A methionine in a surface loop stood out at this site on the STAS/SEC14 domain-containing protein from an Acidobacteriota bacterium, where the starting nanobody met it with both framework and CDR3 side chains. All structures and binding outcomes here were predicted by computer, and none was measured.

Target sequence: MPCDVMVNKGCLLVVKIAGKLAKSELEVSQKVAADVIQREGRARVLILAQTFDGWEEGGNWGELSFMMKYDSQIERIAIVGKEKWEDELLAFTGQGMRTGQVKYFPSARVSPARTWVLE

Starting nanobody: QVQLVESGGGLVQAGGSLRLSCTASGRTSSILMVAWFRQAPGKERDRVSAIYIKDGYTWYHDSVKGRFTISRDNAKNTVYLQMNSLKPEDTAVYYCAAFVEIPGGRVPFYNYWGQGTQVTVSS

The two are predicted to dock like this:
């Protein structure tokens, strides 16, 4: 299942991840995020992960140039998904290690997640 | 797996200096970024500084810019935090943490934390 990215209302990016996430799909979303940050100066990210099923093997996951360059401009990340993936998706997004806030919401809580990420 | 051990904490008078060390062992070639955090009693843990291992890019919280310097010695698997012009508000437990690539794991990245070292700055 592909990773889809939508730009809503200026600095908000909505990223849907379904099935197994590939590094190339992440890189597409990061390019969109970089474009938004260059125009708006900041970004807020809502990740819809209700049907997420893990990461594809392979890929250069250790390539961090996007995070290195843009970490301080990504103010909030909200993740909506199943409880089984909470710890892994928080680790993947760098919760506690990045400058911005990362928060996880249950699958049914999209509206609260959108509200929080835009505050 | 990665293990991190902090050292160099202690008691110092305001205006003084300390150098913290964070030594890594285990799968150290998979470390992508090392960061220093601090936590004072009753406060949230704050990121103080970070260094990206591959290209040496460094980041500093505004409250420490110009006073603290993060550096690395890759041969010793050690990251340093040189803390100068210390203030009583720098008093905290300082933790190092590593963002690590996990090839073949359930998740591509994992965070590893040291046990912390106390820094106390007296007025």
């Amino acid at each position: 299942m592909p990773c889809d990215v939508m730009v809503n209302k200026g600095c908000l990016l909505v990223v849907k991840i379904a099935g197994k996430l590939a590094k190339s799909e992440l890189e597409v979303s990061q390019k969109v995020a970089a474009d938004v940050i260059q125009r708006e100066g900041r970004a807020r990210v809502l990740i819809l992960a209700q049907t997420f099923d893990g990461w594809e093997e392979g890929g250069n996951w250790g390539e961090l140039s996007f995070m290195m360059k843009y970490d301080s401009q990504i103010e909030r990340i909200a993740i909506v998904g199943k409880e089984k993936w909470e710890d892994e998706l928080l680790a993947f997004t760098g919760q506690g290690m990045r400058t911005g806030q990362v928060k996880y919401f249950p699958s049914a809580r999209v509206s609260p997640a959108r509200t929080w990420v835009l505050e | 797996q990665v293990q991190l051990v902090e050292s160099g904490g202690g008691l110092v008078q305001a205006g003084g200096s300390l150098r913290l060390s964070c030594t890594a062992s285990g799968r150290t070639s998979s470390i992508l970024m090392v960061a220093w955090f601090r936590q004072a009693p009753g406060k949230e843990r704050d990121r103080v500084s970070a260094i990206y291992i591959k290209d040496g890019y460094t980041w500093y919280h505004d409250s420490v810019k110009g006073r603290f310097t993060i550096s690395r010695d890759n041969a010793k698997n050690t990251v340093y935090l040189q803390m100068n012009s210390l203030k009583p508000e720098d008093t905290a437990v300082y933790y190092c943490a590593a963002f690590v690539e996990i090839p073949g794991g359930r998740v591509p990245f994992y965070n590893y934390w040291g046990q912390g070292t106390q820094v106390t700055v007296s007025s």

That methionine was Met97, numbering sequentially along each chain rather than by an antibody scheme. Mutations were made in the nanobody, and the residues named as their contacts belong to the target. Each candidate was built on and compared with the baseline, the best design up to that point.

## Candidate 1

Leu32Ala/Tyr57Val changed a CDR1 leucine that lay against the target's Gly62 and Leu64, and a CDR2 tyrosine that rested on Met68. Predicted binding was reduced. Ala32 only grazed Gly62, and Val57 had no consistent contact. Both smaller side chains probably covered less hydrophobic surface, though their effects could not be separated.

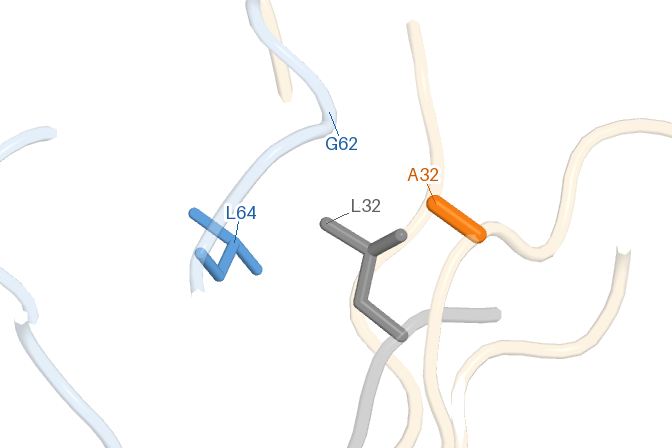
Leu32Ala beside target Gly62 and Leu64, with the old side chain in gray, the new one in orange and target residues in blue. Only one of the repeated predictions is pictured each time, with dashes for its possible hydrogen bonds; the text goes by what most predictions agree on, which may be fewer bonds.

## Candidate 2

In Tyr52Asn/Arg106Lys, the CDR2 tyrosine had packed against the target's Leu64 and Met68. The CDR3 arginine had hydrogen-bonded to the Lys84 backbone, lain against Trp85 and Glu88, and formed a salt bridge with Glu88. The pair gave a predicted loss. Asn52 hardly reached the tyrosine's partners, and Lys106 kept only the salt bridge. A new contact from nanobody Met33 to target Met67 apparently did not compensate.

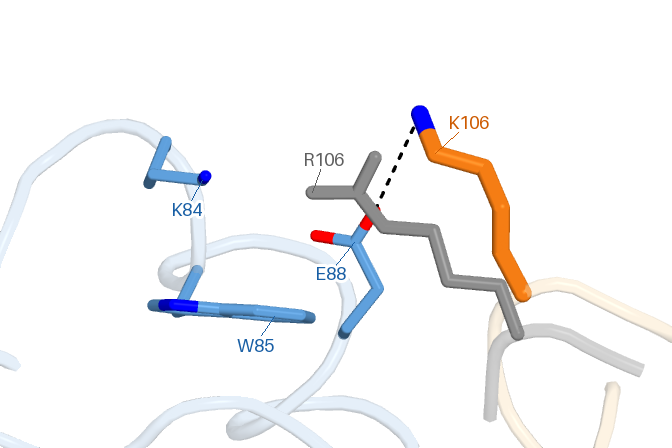
Arg106Lys with target Lys84, Trp85 and Glu88.

## Candidate 3

Val107Glu/Pro108Val altered adjacent CDR3 residues. Both had touched the target's Trp55 and Phe92, with the valine also on Glu88 and the proline on Trp61. The predicted loss was large, and the complex could not be modelled with confidence. A carboxylate would be poorly suited to aromatic rings and a neighboring glutamate, and removing proline may also have loosened the loop.

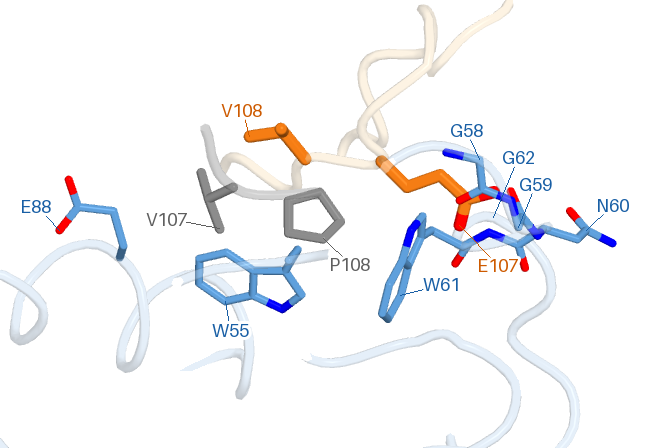
Val107Glu/Pro108Val laid onto the earlier design's pose, near target Trp55, Trp61 and Glu88.

## Candidate 4

Tyr57Ser/Phe109Tyr replaced the tyrosine on the target's Met68 and a CDR3 phenylalanine nestled among Trp61, Leu64 and Phe92. Predicted binding was improved, and both mutations entered the baseline. Ser57 only brushed Met68, while Tyr109 kept the ring's contacts and added a hydrogen bond to the Trp61 backbone. That bond was a plausible source of the gain, but neither mutation was tested alone.

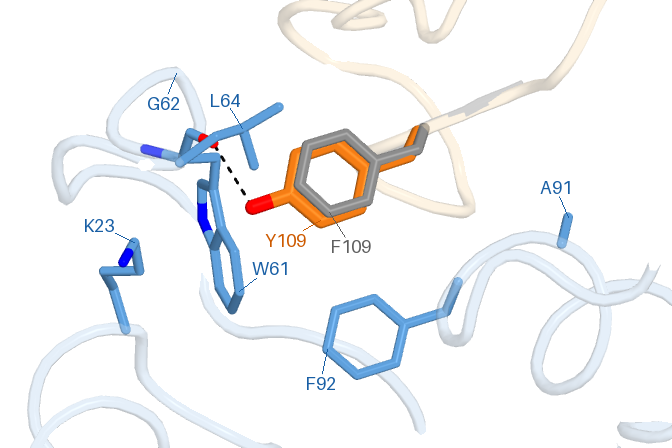
Phe109Tyr among target Trp61, Leu64 and Phe92.

## Candidate 5

Ala50Asp/Tyr109Met exchanged a CDR2 alanine touching the target's Met68, along with the tyrosine that bridged Trp61, Leu64 and Phe92. This was predicted to impair binding severely. Asp50 made no lasting contact, and Met109 held Leu64 and Phe92 but lost Trp61, although nanobody Tyr110 now reached target Ala91. Either a charge beside hydrophobic Met68 or the missing ring and hydroxyl could have been responsible.

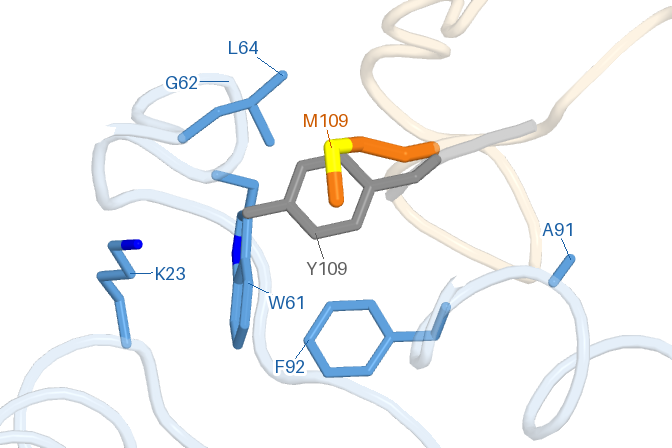
Tyr109Met with target Trp61, Leu64 and Phe92.

## Candidate 6

Phe99Ile acted on a CDR3 ring that contacted the target's Leu64, Met67 and Met97. Predicted binding was essentially unchanged, and the baseline was kept. Ile99 retained both methionines but not Leu64, and nanobody Tyr109 lost its hydrogen bond and packing with target Trp61. A branched hydrophobic side chain seemed sufficient beside the methionines.

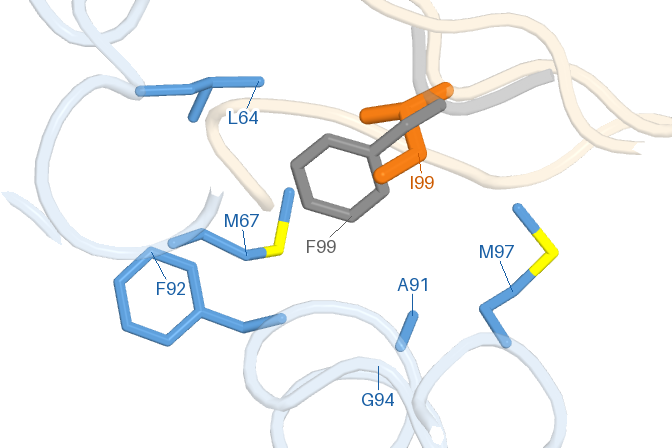
Phe99Ile near target Leu64, Met67 and Met97.

## Candidate 7

Val107Leu lengthened the side chain that sat against the target's Trp55, Glu88 and Phe92. The mutation was predicted to be harmful. Leu107 still met Trp55 and Glu88 but no longer Phe92. Since both residues are hydrophobic, the difference probably lay in shape, with compact valine fitting better.

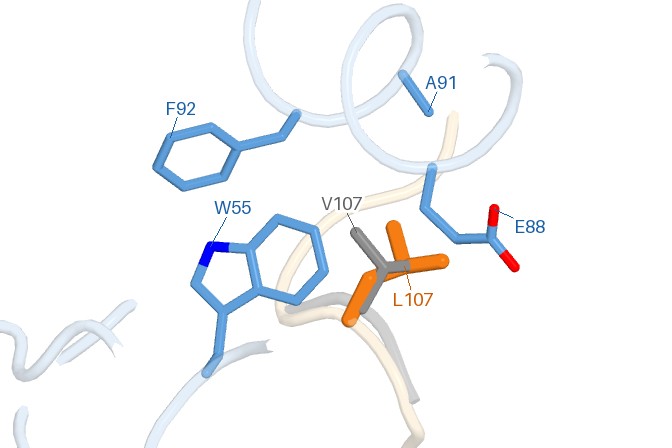
Val107Leu with target Trp55, Glu88 and Phe92.

## Candidate 8

Ser57Ala/Ala98Leu involved two residues in marginal contact with the target, at Met68 and Met97 respectively. The pair was predicted to be harmless but offered no gain, so it was not carried forward. Ala57 and nanobody Asp55 settled against Met68, and nanobody Glu101 against Trp61. Leu98 remained at the fringe of Met97, which nanobody Phe99 stopped touching. These small shifts may have cancelled out.

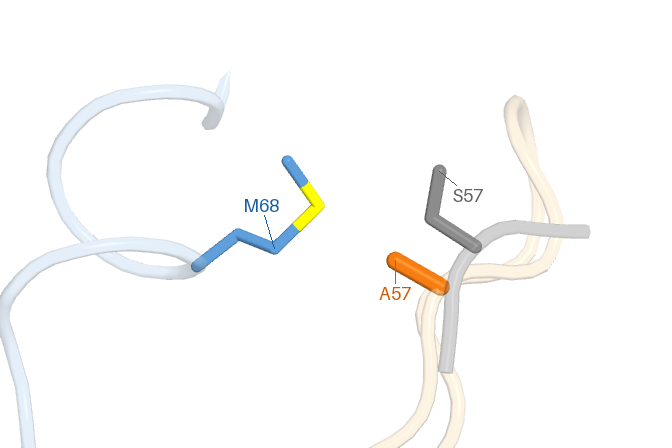
Ser57Ala next to target Met68.

## Candidate 9

Ile51Glu/Tyr109Glu replaced a CDR2 isoleucine with no regular target contact, and the tyrosine on the target's Trp61, Leu64 and Phe92. Predicted binding was greatly reduced, with no reliable placement of the nanobody. Burying a carboxylate in that hydrophobic patch would be costly, and Glu51 may have disturbed the nanobody's own packing.

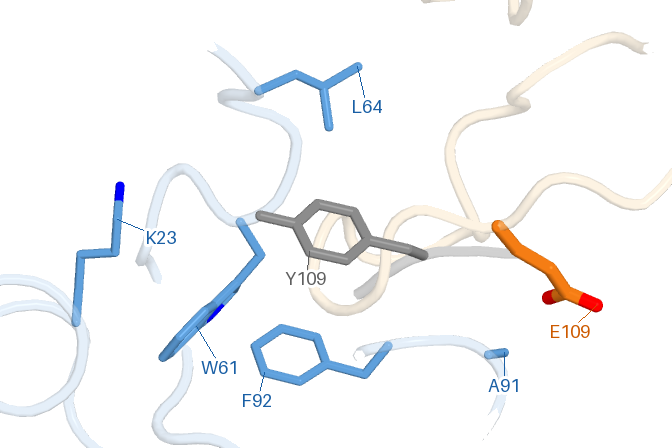
Tyr109Glu with target Trp61, Leu64 and Phe92.

## Candidate 10

Ser57His/Tyr109Val changed the serine at the edge of the target's Met68 and, again, the tyrosine hydrogen-bonded to the Trp61 backbone. A large predicted loss followed, and the binding geometry was too uncertain to assign contacts. Valine was probably too short to span the patch and had no hydroxyl, though His57 could have contributed.

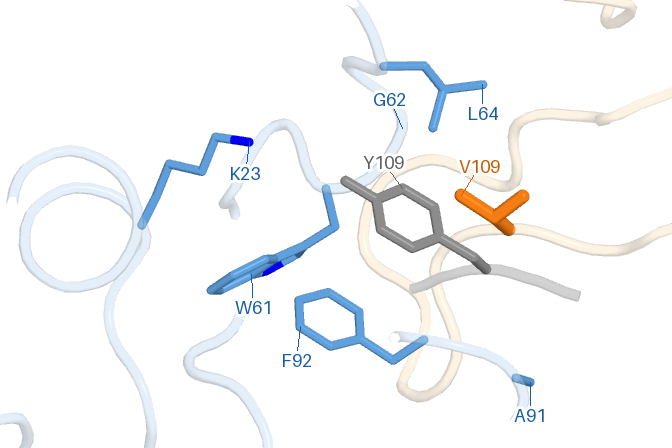
Tyr109Val with target Trp61, Leu64 and Phe92.

## Candidate 11

Tyr110Arg changed a CDR3 residue that had no stable contact with the target. It brought a predicted gain and joined the baseline. Arg110 made no stable contact either, and the only addition was nanobody Met33 against target Met97. The contacts did not clearly explain the result, although a positive charge might suit this acidic site.

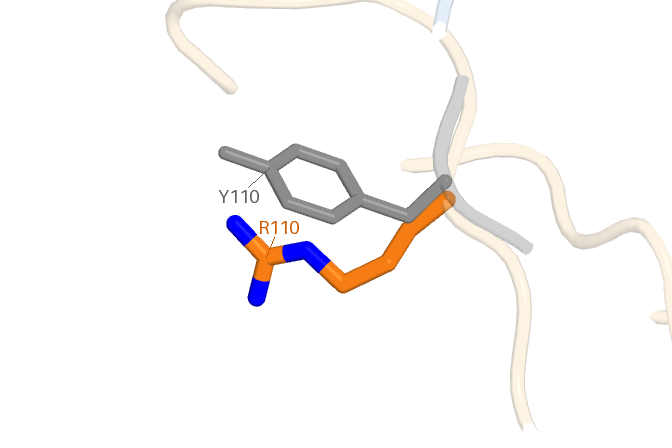
Tyr110Arg, with no target residue close enough to be drawn.

## Candidate 12

Tyr52Val/Tyr109Phe removed the tyrosine then touching the target's Met68 and stripped the hydroxyl from the one on Trp61, Leu64 and Phe92. The combination was predicted to be very harmful. Val52 kept Met68, but Phe109 lost Leu64 and the Trp61 hydrogen bond. In the nanobody, Met33 moved from target Met97 to Met67, Phe99 also left Met97, and Glu101 lost its bond to the Gly62 backbone. The two tyrosines may have helped seat the surrounding loops.

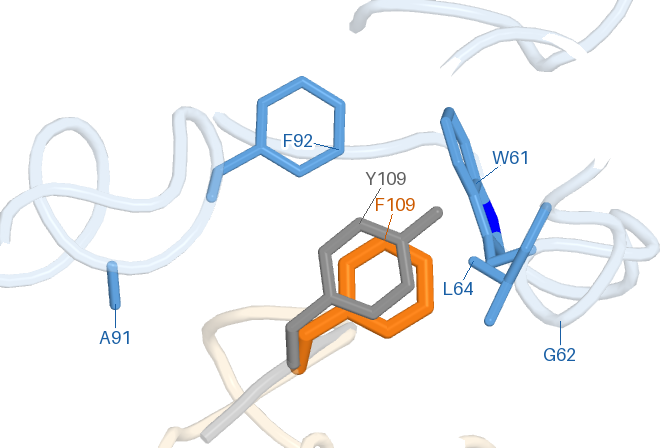
Tyr109Phe with target Trp61, Leu64 and Phe92.

## Candidate 13

Lys54Pro/Phe99Ile replaced a CDR2 lysine that skimmed the target's Glu63 and the phenylalanine then on Leu64 and Met97. The pair was predicted to improve binding and became part of the baseline.

Pro54 had no persistent contact, and Ile99 kept both partners. Nanobody Tyr52 gained hydrogen bonds to the Gly62 and Leu64 backbones and packed on Ser65. Meanwhile, nanobody Met33 lost target Met97, Glu101 its bond to Gly62, and Val107 its contact with Phe92. In this model Tyr109 hydrogen-bonded to the backbone of target Phe92 instead of Trp61, and Arg110 formed a salt bridge with Glu88. Phe99Ile had been neutral on an earlier baseline, so proline may have helped by shaping CDR2, but it was never tested alone.

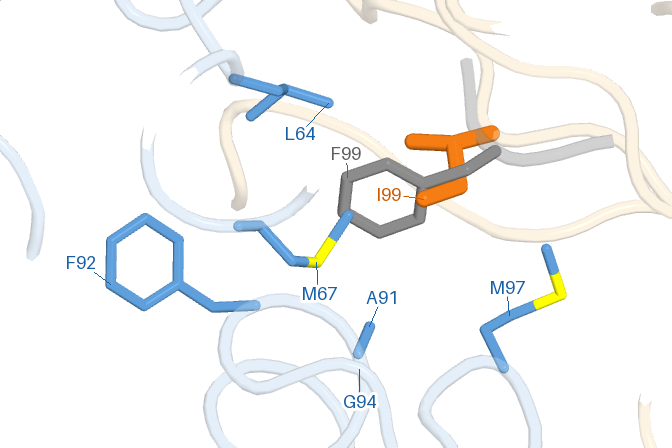
Phe99Ile with target Leu64, Met67 and Met97.

## Candidate 14

Tyr52Phe removed the hydroxyl from a residue that hydrogen-bonded to the target's Gly62 and Leu64 backbones and packed on Leu64, Ser65 and Met68. The result was a predicted loss. Phe52 kept Leu64 and Met68 but lost Ser65 and both bonds, while nanobody Tyr109 regained contact with Trp61. This single change suggested that the hydroxyl mattered as a backbone anchor.

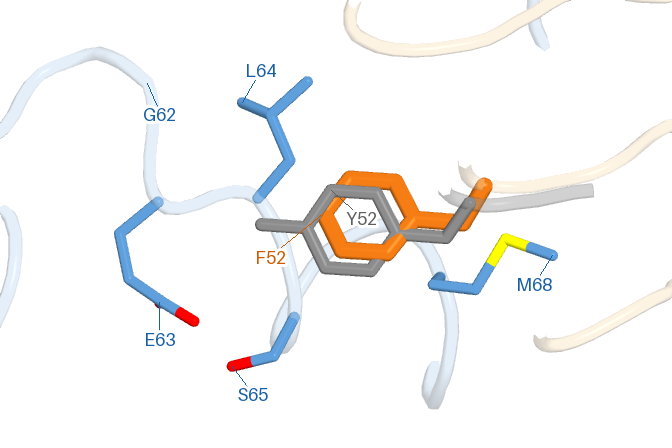
Tyr52Phe with target Gly62, Leu64, Ser65 and Met68.

## Candidate 15

Trp59His/Glu101Pro changed a CDR2 tryptophan resting on the target's Thr99 and a CDR3 glutamate just reaching Trp61 and Gly62. Predicted binding was sharply reduced. His59 shifted to Met68, packing there and bonding to its backbone, and Pro101 had no dependable contact. Nanobody Val107 recovered target Phe92, but Phe37 lost Gly96, Arg47 its bond to the Met97 backbone, and Tyr52 its contact with Ser65. The smaller ring or a constrained CDR3 may have shifted the nanobody on the methionine loop.

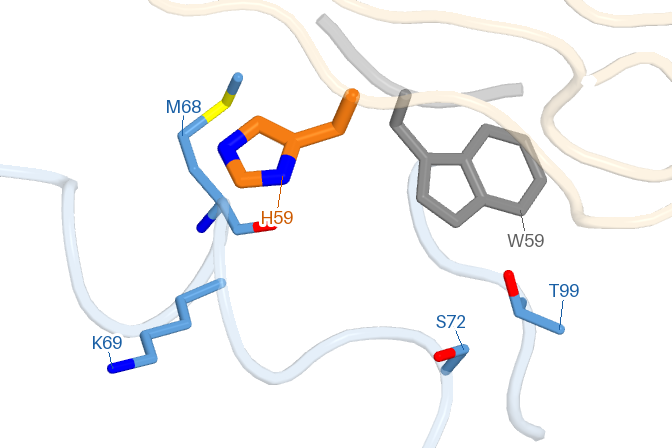
Trp59His with target Met68 and Thr99.

## Candidate 16

Ile53Leu/Val107Thr altered a CDR2 residue with no steady partner and the valine on the target's Trp55 and Glu88. This was predicted to impair binding. Leu53 likewise had no partner, and Thr107 kept the valine's contacts. Nanobody Glu101 bonded to target Gly62 again, Tyr109 switched its bond from Phe92 back to Trp61, and Arg110 lost its salt bridge. Threonine matches valine's shape, so its polarity may have been the drawback, although Leu53 could not be excluded.

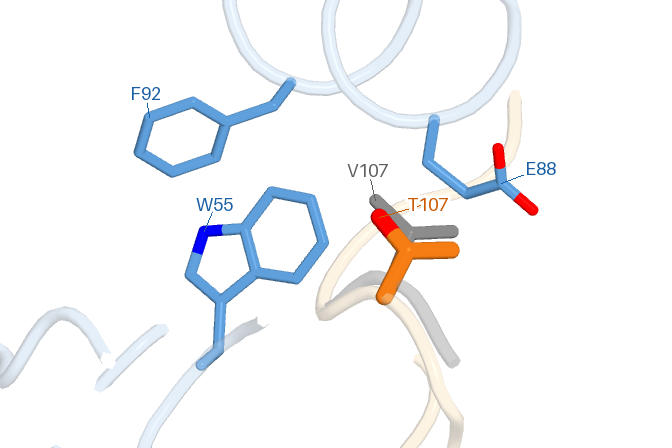
Val107Thr with target Trp55, Glu88 and Phe92.

## Candidate 17

Met33Tyr/Tyr109Lys replaced a CDR1 methionine on the target's Met67 and Met68, and the tyrosine that packed on Leu64 and Phe92 and bonded to the latter's backbone. Predicted binding was reduced. Tyr33 kept both methionines and added Met97, while Lys109 kept the packing without the bond, perhaps through its aliphatic stem. Nanobody Ile99 gained target Met67 and Trp113 gained Gly96, but Arg47 lost its Met97 bond, Tyr52 lost Ser65, and Trp59 lost Thr99. The extra packing apparently did not offset these losses.

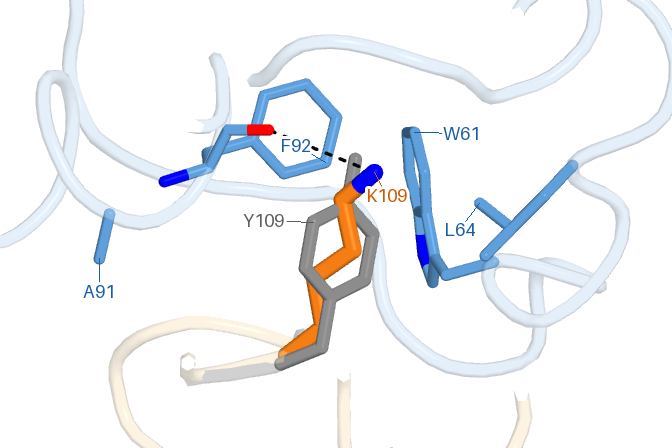
Tyr109Lys with target Trp61, Leu64 and Phe92.

## Candidate 18

Arg106Lys revisited, on its own, the arginine that engaged the target's Lys84 backbone, Trp85 and Glu88. Predicted binding was about the same, and the baseline stood. Lys106 reproduced the hydrogen bond, packing and salt bridge, so either long cation appeared adequate. This hinted that Tyr52Asn caused candidate 2's loss, though that baseline was different.

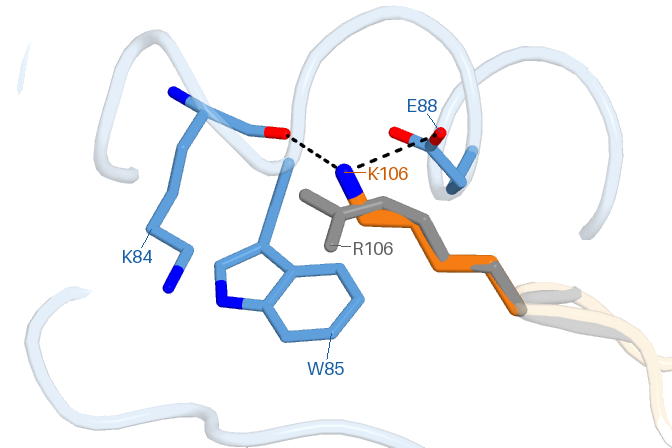
Arg106Lys with target Lys84, Trp85 and Glu88.

## What the predictions favored

The best design was candidate 13, carrying Lys54Pro/Tyr57Ser/Phe99Ile/Phe109Tyr/Tyr110Arg. Its interface was modelled confidently, and its predicted binding was far better than the starting nanobody's.

Final nanobody: QVQLVESGGGLVQAGGSLRLSCTASGRTSSILMVAWFRQAPGKERDRVSAIYIPDGSTWYHDSVKGRFTISRDNAKNTVYLQMNSLKPEDTAVYYCAAIVEIPGGRVPYRNYWGQGTQVTVSS

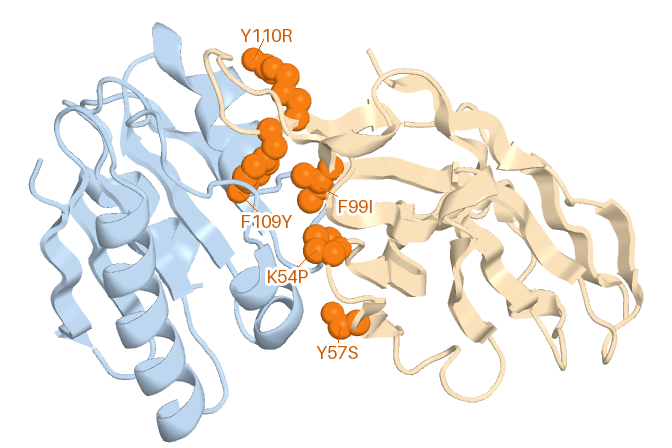
The whole final complex, with the target in pale blue, the nanobody in pale orange and side chains that differ from the start as orange spheres.

The predictions favored hydrophobic cover for the target's aromatic patch and methionines, anchored by backbone hydrogen bonds. Tyrosine was preferred at nanobody position 52, against target Gly62, Leu64 and Met68, and at 109, against Leu64 and Phe92. Every replacement of either was a predicted loss, though only Tyr52Phe was isolated. Nanobody Val107 and Pro108 suited the surface around target Trp55. Position 106 accepted arginine or lysine beside target Glu88, and arginine was favored over tyrosine at 110.

Position 99 accepted phenylalanine or isoleucine against target Met97. Nanobody Phe37, Ala97, Asn111 and Trp113 also surrounded that methionine, and Arg47 paired with target Asp71, but none of these was varied. Nanobody Leu32, Met33 and Trp59 supplied further packing, while position 57 tolerated serine or alanine.

The predictions argued against acidic residues facing the hydrophobic surface, leucine or possibly threonine at nanobody position 107, and giving up the ring or hydroxyl at 52 or 109.